# Mutating a minibinder against a DUF2442 domain-containing protein

The target was a bacterial DUF2442 domain-containing protein.

Target sequence: MIQGKSVEINENYLQIEVMDGRIISIPLSWYTPLVLASSEQREQFRFIARNTMIEWEDLDLHLDIEEMFRVNLEQAA

Starting binder sequence: SERRRWLQLNIAALLGIAERAGMSEAEFRRALEGMSEAEIKRALSEAIARLDRGEEITLDDFRRILAQ

Folding the sequences together gives this model.
């Protein structure tokens, strides 16, 4: 089980540190809802589902951390 | 479009839950073929609500969530 520990967001990337010490950094442009969000909205996140997922309630956005490591978003298109 | 990317991200999140529940990606994607955007979001919201309450989601539970 991959569990999130911290989140960092800036104009260039979404970065997740996980409990086992790994860090994944993904271009923010992959996450259009975060690109369009204000700084305040970006900061309003929480870990849910025993820290396996990240929720931005105001953006109606939910990310599964394990799936982020697969880097496989184009398959959903 | 923002809506298409939003939907793609929600599907990826739901797949993560499906796989942890024991559903293969192939079964998941077949189930998705019959679902609207609203049904996908409802399923994700229900699954997340259960997980937030500390519930475990079995394969049978997940199948029922998708079928609702």
């Amino acid at each position: 089980m991959i569990q999130g520990k911290s989140v960092e967001i800036n104009e260039n990337y979404l970065q997740i540190e996980v409990m086992d010490g790994r860090i994944i950094s993904i271009p923010l442009s992959w996450y259009t809802p975060l690109v369009l969000a204000s700084s305040e909205q970006r900061e309003q996140f929480r870990f849910i589902a025993r820290n396996t997922m990240i929720e931005w309630e105001d953006l109606d956005l939910h990310l599964d951390i394990e799936e982020m490591f697969r880097v496989n978003l184009e398959q959903a298109a | 479009s923002e809506r298409r990317r939003w939907l793609q991200l929600n599907i990826a999140a739901l797949l993560g839950i499906a796989e942890r529940a024991g559903m293969s990606e192939a079964e998941f994607r077949r189930a998705l073929e019959g679902m609207s955007e609203a049904e996908i979001k409802r399923a994700l919201s229900e699954a997340i609500a259960r997980l937030d309450r500390g519930e475990e989601i079995t394969l049978d539970d997940f199948r029922r969530i998708l079928a609702q």

All structures were predicted, and the changes in binding came from a computational assessment of them, not from measurement.

## Round 1: R20->G + E25->A

R20->G + E25->A was predicted to be very harmful. Binder R20, on helix 1, had formed salt bridges with target D64 and E66, while binder E25, on helix 2, had paired with target R70. With these charges removed, the binder could not be placed reliably. Glycine may also have loosened the helix.

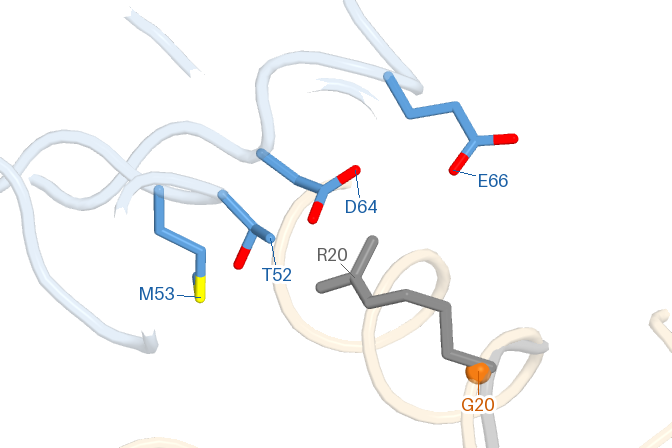
R20->G, overlaid on the parent's pose near target T52, M53, D64 and E66, with the old side chain gray, the new one orange and target residues blue. These views use one predicted model apiece and draw its polar contacts as dashes; the discussion ignores those that don't recur across predictions.

## Round 2: A12->P + G16->R

The prediction for A12->P + G16->R was harmful. Both helix 1 positions had only grazed target D64 and E67. Arginine gained salt bridges to target D64 and E66 but sat near the positive target R70, and binder L15 lost its packing against target E67. Charge repulsion or a proline-distorted helix may have outweighed the gains.

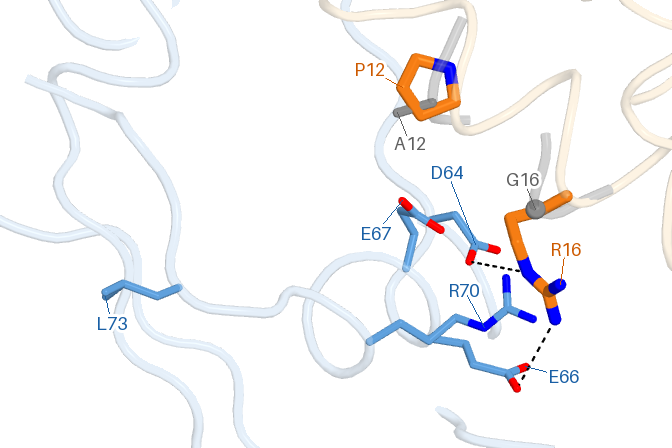
A12->P + G16->R beside target D64, E66, E67 and R70.

## Round 3: L15->I

L15->I, on helix 1, was predicted to be harmful. Leucine had rested against target E67, which isoleucine hardly reached, and packing against target T32 and L61 was lost elsewhere. Isoleucine branches closer to the backbone, so shape probably mattered here as well as hydrophobicity.

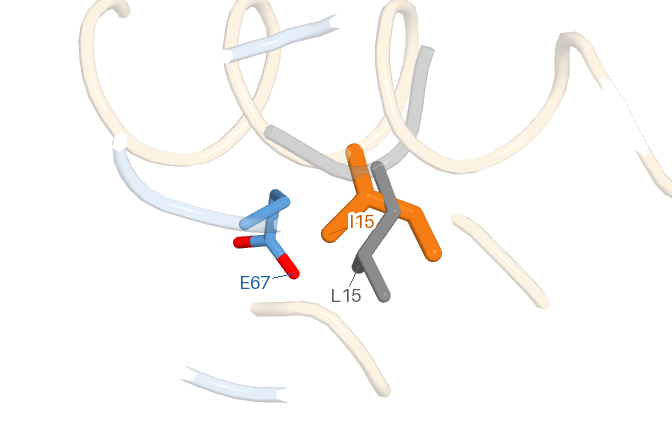
L15->I next to target E67.

## Round 4: R5->P

R5->P came out as harmful in the prediction. Proline kept arginine's contact with target T32, but binder E2 lost its own, and binder R20 lost its bridge to target E66. Lacking a backbone amide hydrogen, proline may have disturbed the start of helix 1.

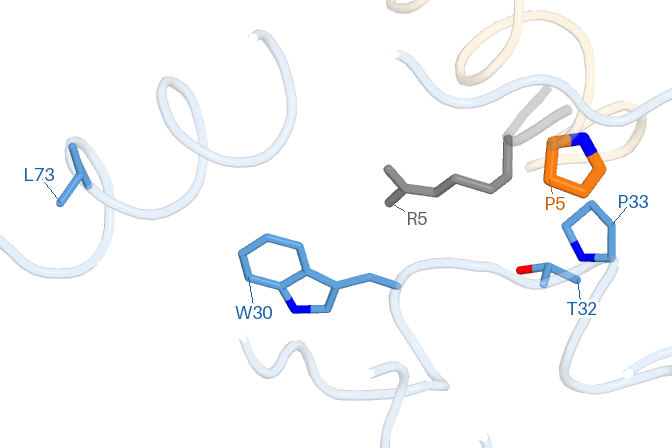
R5->P with target W30, T32 and P33.

## Round 5: Q8->R + G16->R

Together, Q8->R + G16->R were predicted to be severely harmful. On helix 1, Q8 had made no lasting contact and G16 had only brushed target D64 and E67. The variant had no dependable binding pose, so its contacts could not explain the result.

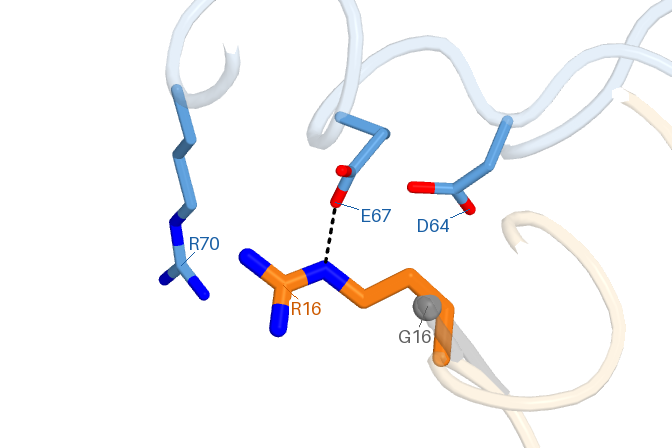
G16->R near target D64, E67 and R70.

## Round 6: W6->Y + I48->T

W6->Y + I48->T was predicted to be harmless but no improvement, so it was not kept. On helix 1, tyrosine preserved tryptophan's packing and backbone hydrogen bond with target D60, adding a bond to that side chain and contact with target P33. On helix 3, threonine still met target I48 and H62 but lost target M53. Each mutation may have been tolerated, or a gain may have offset a loss.

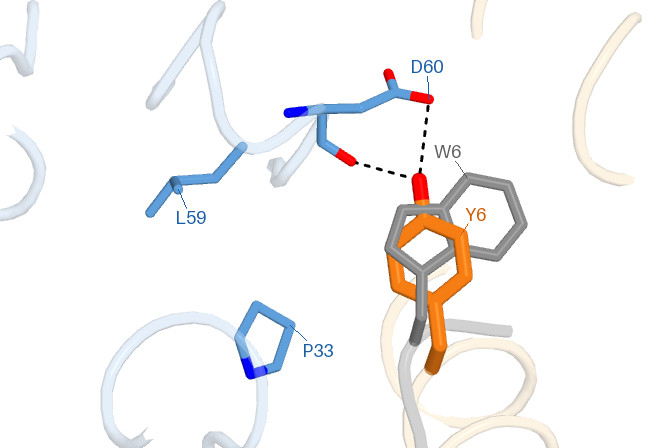
W6->Y beside target P33, L59 and D60.

## Round 7: K41->E + I48->S

The helix 3 pair K41->E + I48->S was predicted to be very harmful. Binder K41 had made a salt bridge with target D60 and a hydrogen bond to target H62, while binder I48 had lain against target I48, M53 and H62. No reliable pose emerged. Plausibly, glutamate repelled target D60 and serine was too small to cover the neighboring patch.

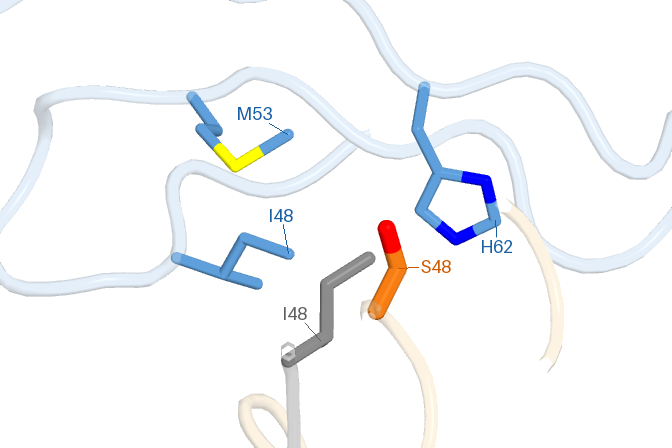
Binder I48->S with target I48, M53 and H62.

## Round 8: A12->R + E25->M

A strongly harmful effect was predicted for A12->R + E25->M. Arginine made closer contact with target E67 than alanine had, though without a salt bridge. Methionine gave up the bridge to target R70 and found no steady partner. That loss probably contributed, but the mutations' effects could not be separated.

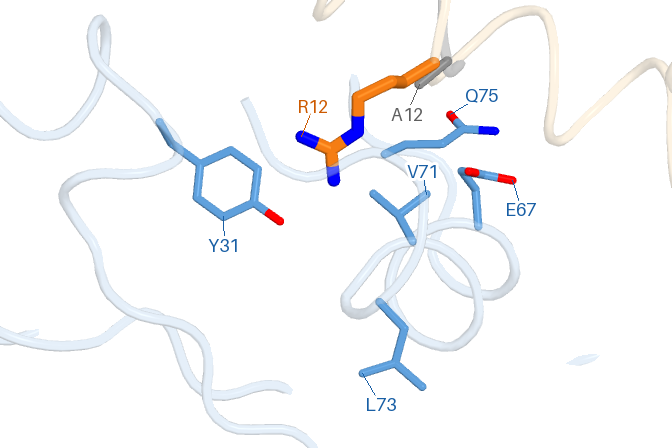
A12->R near target Y31, E67 and V71.

## Round 9: N10->H

On its own, N10->H was predicted to be very harmful. This helix 1 asparagine had lightly touched target D60 and H62, and histidine grazed only D60. Elsewhere, contacts with target L61, E66 and A49 disappeared. The rigid ring may have fitted poorly, although the local contacts did not explain so large an effect.

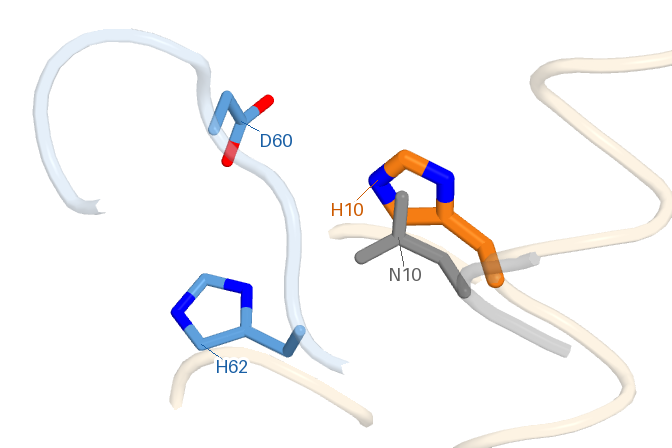
N10->H beside target D60 and H62.

## Round 10: G16->R + R29->D

G16->R + R29->D was computed to be highly harmful. Binder G16 had sat at the edge of target D64 and E67, while R29, on helix 2, had no stable target contact. The variant could not be positioned with confidence. Every pair containing G16->R had fared badly, hinting at limited room there, but that mutation was never tested alone.

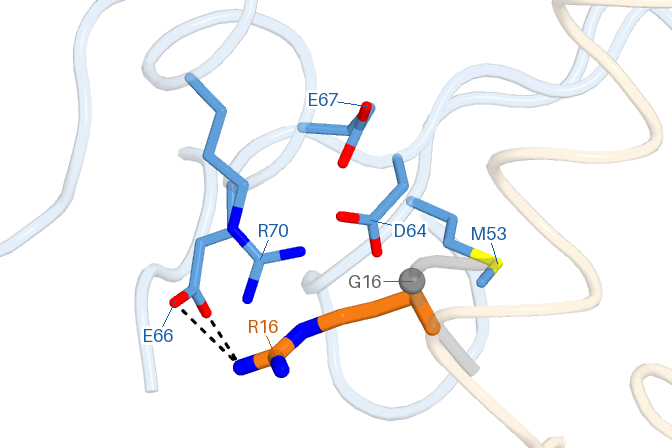
G16->R with target M53, D64, E66, E67 and R70.

## Round 11: I17->M + E25->A

For I17->M + E25->A, the predicted effect was very harmful. Methionine, on helix 1, maintained isoleucine's contact with target M53. Alanine could not replace the salt bridge to target R70, and binder L15 also came away from target E67. The missing bridge was a likely contributor, though methionine could also have carried a cost.

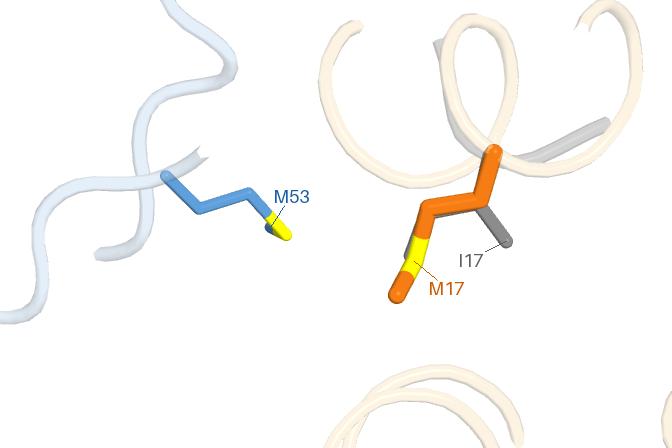
I17->M next to target M53.

## Round 12: R5->Y + E56->T

R5->Y + E56->T was predicted to be harmful. Tyrosine lay against target P33, whereas arginine had met target T32. In a binder loop, threonine gave up the salt bridge from E56 to target R50, and binder I17 also lost contact with target M53. Either mutation could have been responsible.

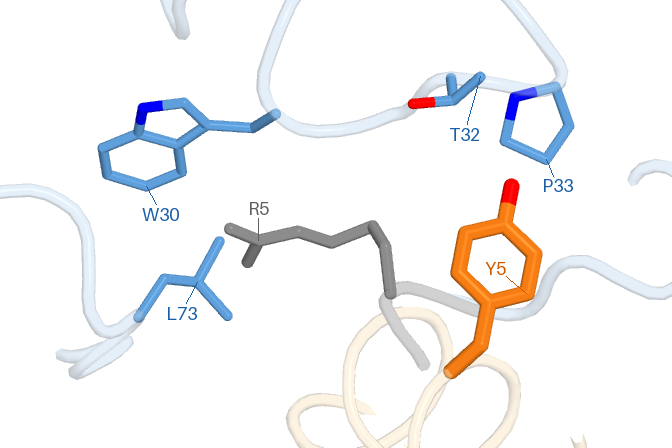
R5->Y near target W30, T32 and P33.

## Round 13: E25->Y

The single mutation E25->Y was predicted to be harmful. The salt bridge to target R70 vanished, and tyrosine made no steady contact in its place. Although contacts with target E66 and A49 were lost too, this round isolated binder position 25 and suggested that its negative charge mattered.

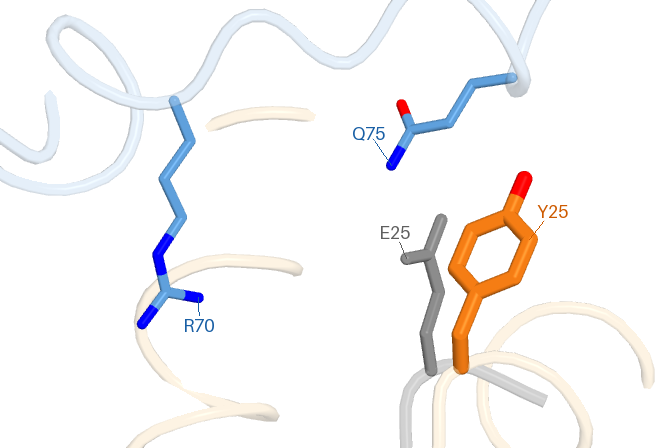
E25->Y with target R70 and Q75.

## Round 14: L15->K + E25->F

In the prediction, L15->K + E25->F was severely harmful. The mutations replaced the leucine lying against target E67 and the glutamate paired with target R70, leaving no trustworthy pose. Lysine could in principle have paired with target E67, but a nearby opposite charge does not guarantee a salt bridge.

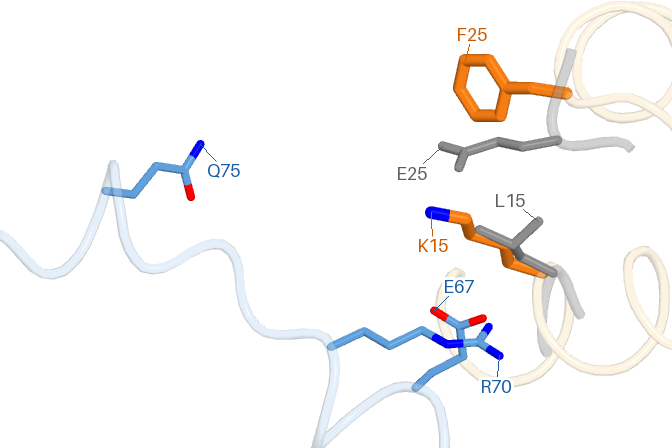
L15->K + E25->F beside target E67, R70 and Q75.

## Round 15: E2->D + A12->Q

E2->D + A12->Q was predicted to be helpful, and the variant became the parent sequence. At the start of helix 1, aspartate retained glutamate's charge and its contacts with target T32 and L36. Glutamine, like alanine, only skimmed target D64 and E67. A neutral polar side chain may have suited that acidic surface, but the contacts did not explain the gain or show which mutation supplied it.

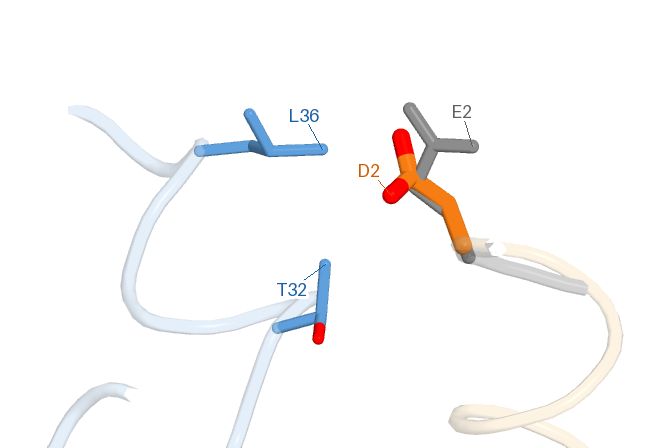
E2->D next to target T32 and L36.

## Round 16: L9->R

Made on the new parent sequence, L9->R was predicted to be harmful. The helix 1 leucine had nestled among target Y31, P33, L61 and L63. Arginine instead formed a salt bridge with target D60 and a hydrogen bond between its backbone and that of target H62. The pose shifted, and binder D2 left target T32 and L36. The new polar contacts apparently did not make up for the lost hydrophobic packing.

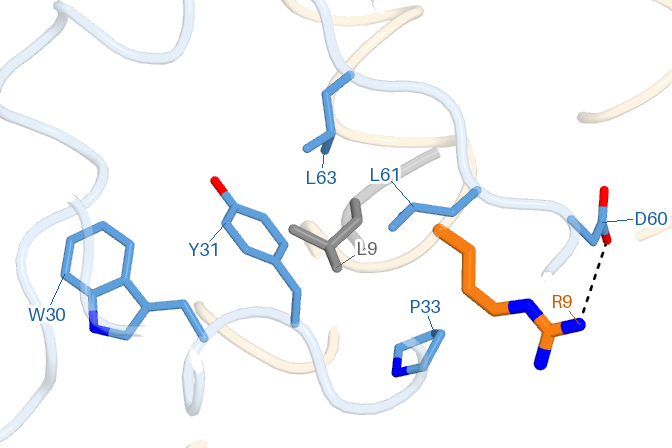
L9->R with target Y31, P33, D60, L61 and L63.

## Round 17: I48->S

I48->S alone had a very harmful predicted effect. The binder's isoleucine had covered target I48, M53 and H62, whereas serine scarcely reached target I48 and A49. The bridge from binder E25 to target R70 also broke. Since threonine had kept part of the packing in the harmless pair of round 6, this position seemed to need some bulk or branching.

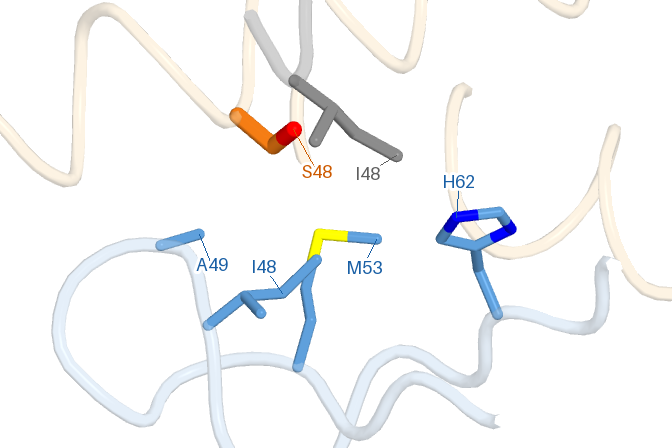
Binder I48->S near target I48, A49, M53 and H62.

## Round 18: D52->N

D52->N, on helix 3, was predicted to be helpful and was carried into the parent sequence. Aspartate had made marginal contact with target R46, I48 and A49, and asparagine was similarly loose against target R46, I48 and E55. Binder R20 gained packing against target T52, while binder D2 and W6 lost some contacts. Removing a negative charge near target E55 may have eased repulsion.

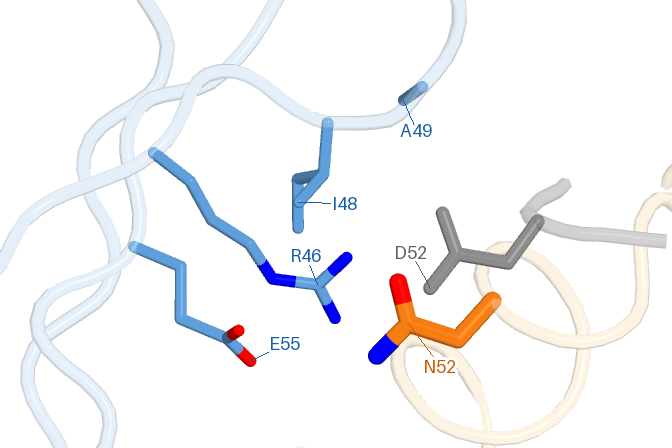
D52->N beside target R46, I48, A49 and E55.

## Round 19: N10->Q + E19->L

The helix 1 pair N10->Q + E19->L was predicted to be harmless, with no clear gain, and the parent sequence stayed. Glutamine hydrogen-bonded to the backbone and side chain of target H62, where asparagine had made no steady contact. Leucine removed both a salt bridge to target R70 and a like-charge approach to target E67. These gains and losses may have cancelled.

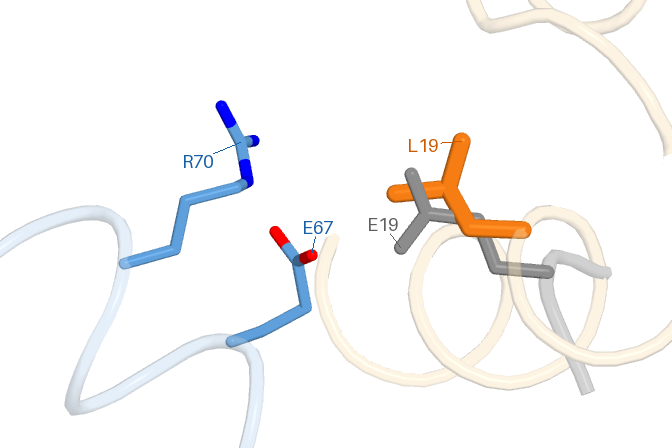
E19->L with target E67 and R70.

## Final design: E2->D + A12->Q + D52->N

The best design combined the mutations of rounds 15 and 18 and was predicted to bind far better than the starting binder, with a confidently modelled interface.

Final sequence: SDRRRWLQLNIQALLGIAERAGMSEAEFRRALEGMSEAEIKRALSEAIARLNRGEEITLDDFRRILAQ

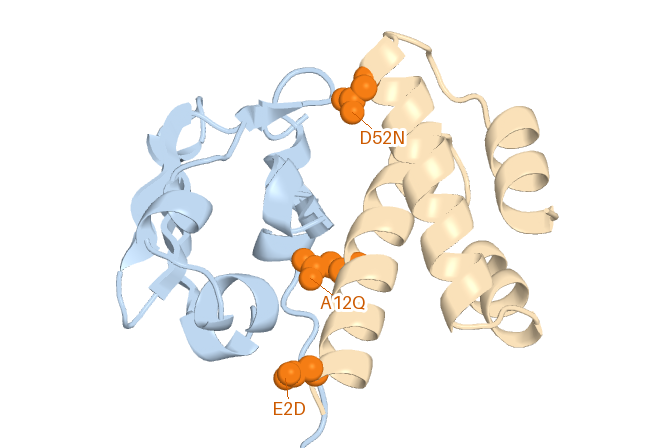
The final complex, with the target pale blue, the binder pale orange and the side chains from E2->D + A12->Q + D52->N as orange spheres.

## What the target wanted from a binder

The predictions favored hydrophobic packing from helices 1 and 3. Single mutations supported leucine at binder position 9 against target Y31, P33 and L61, leucine at 15 against target E67, and a branched side chain at 48 against target I48, M53 and H62. The final interface also used an aromatic residue at binder position 6 near target P33 and D60, binder I17 against target M53, and binder L51 against target A49.

Around this packing, the predictions favored complementary charges, most clearly binder E25 opposite target R70. Binder R20, K41 and E56 paired with target D64, D60 and R50, respectively, though none was mutated alone. Neutral asparagine was preferred to aspartate at binder position 52, and binder D2 and Q12 were favored as a pair.

Binder changes to avoid, according to the predictions, were removing the charge at 25, arginine at 9, histidine at 10, isoleucine at 15, serine at 48 and proline in helix 1. Arginine at 16 was also suspect, although it appeared only in combinations.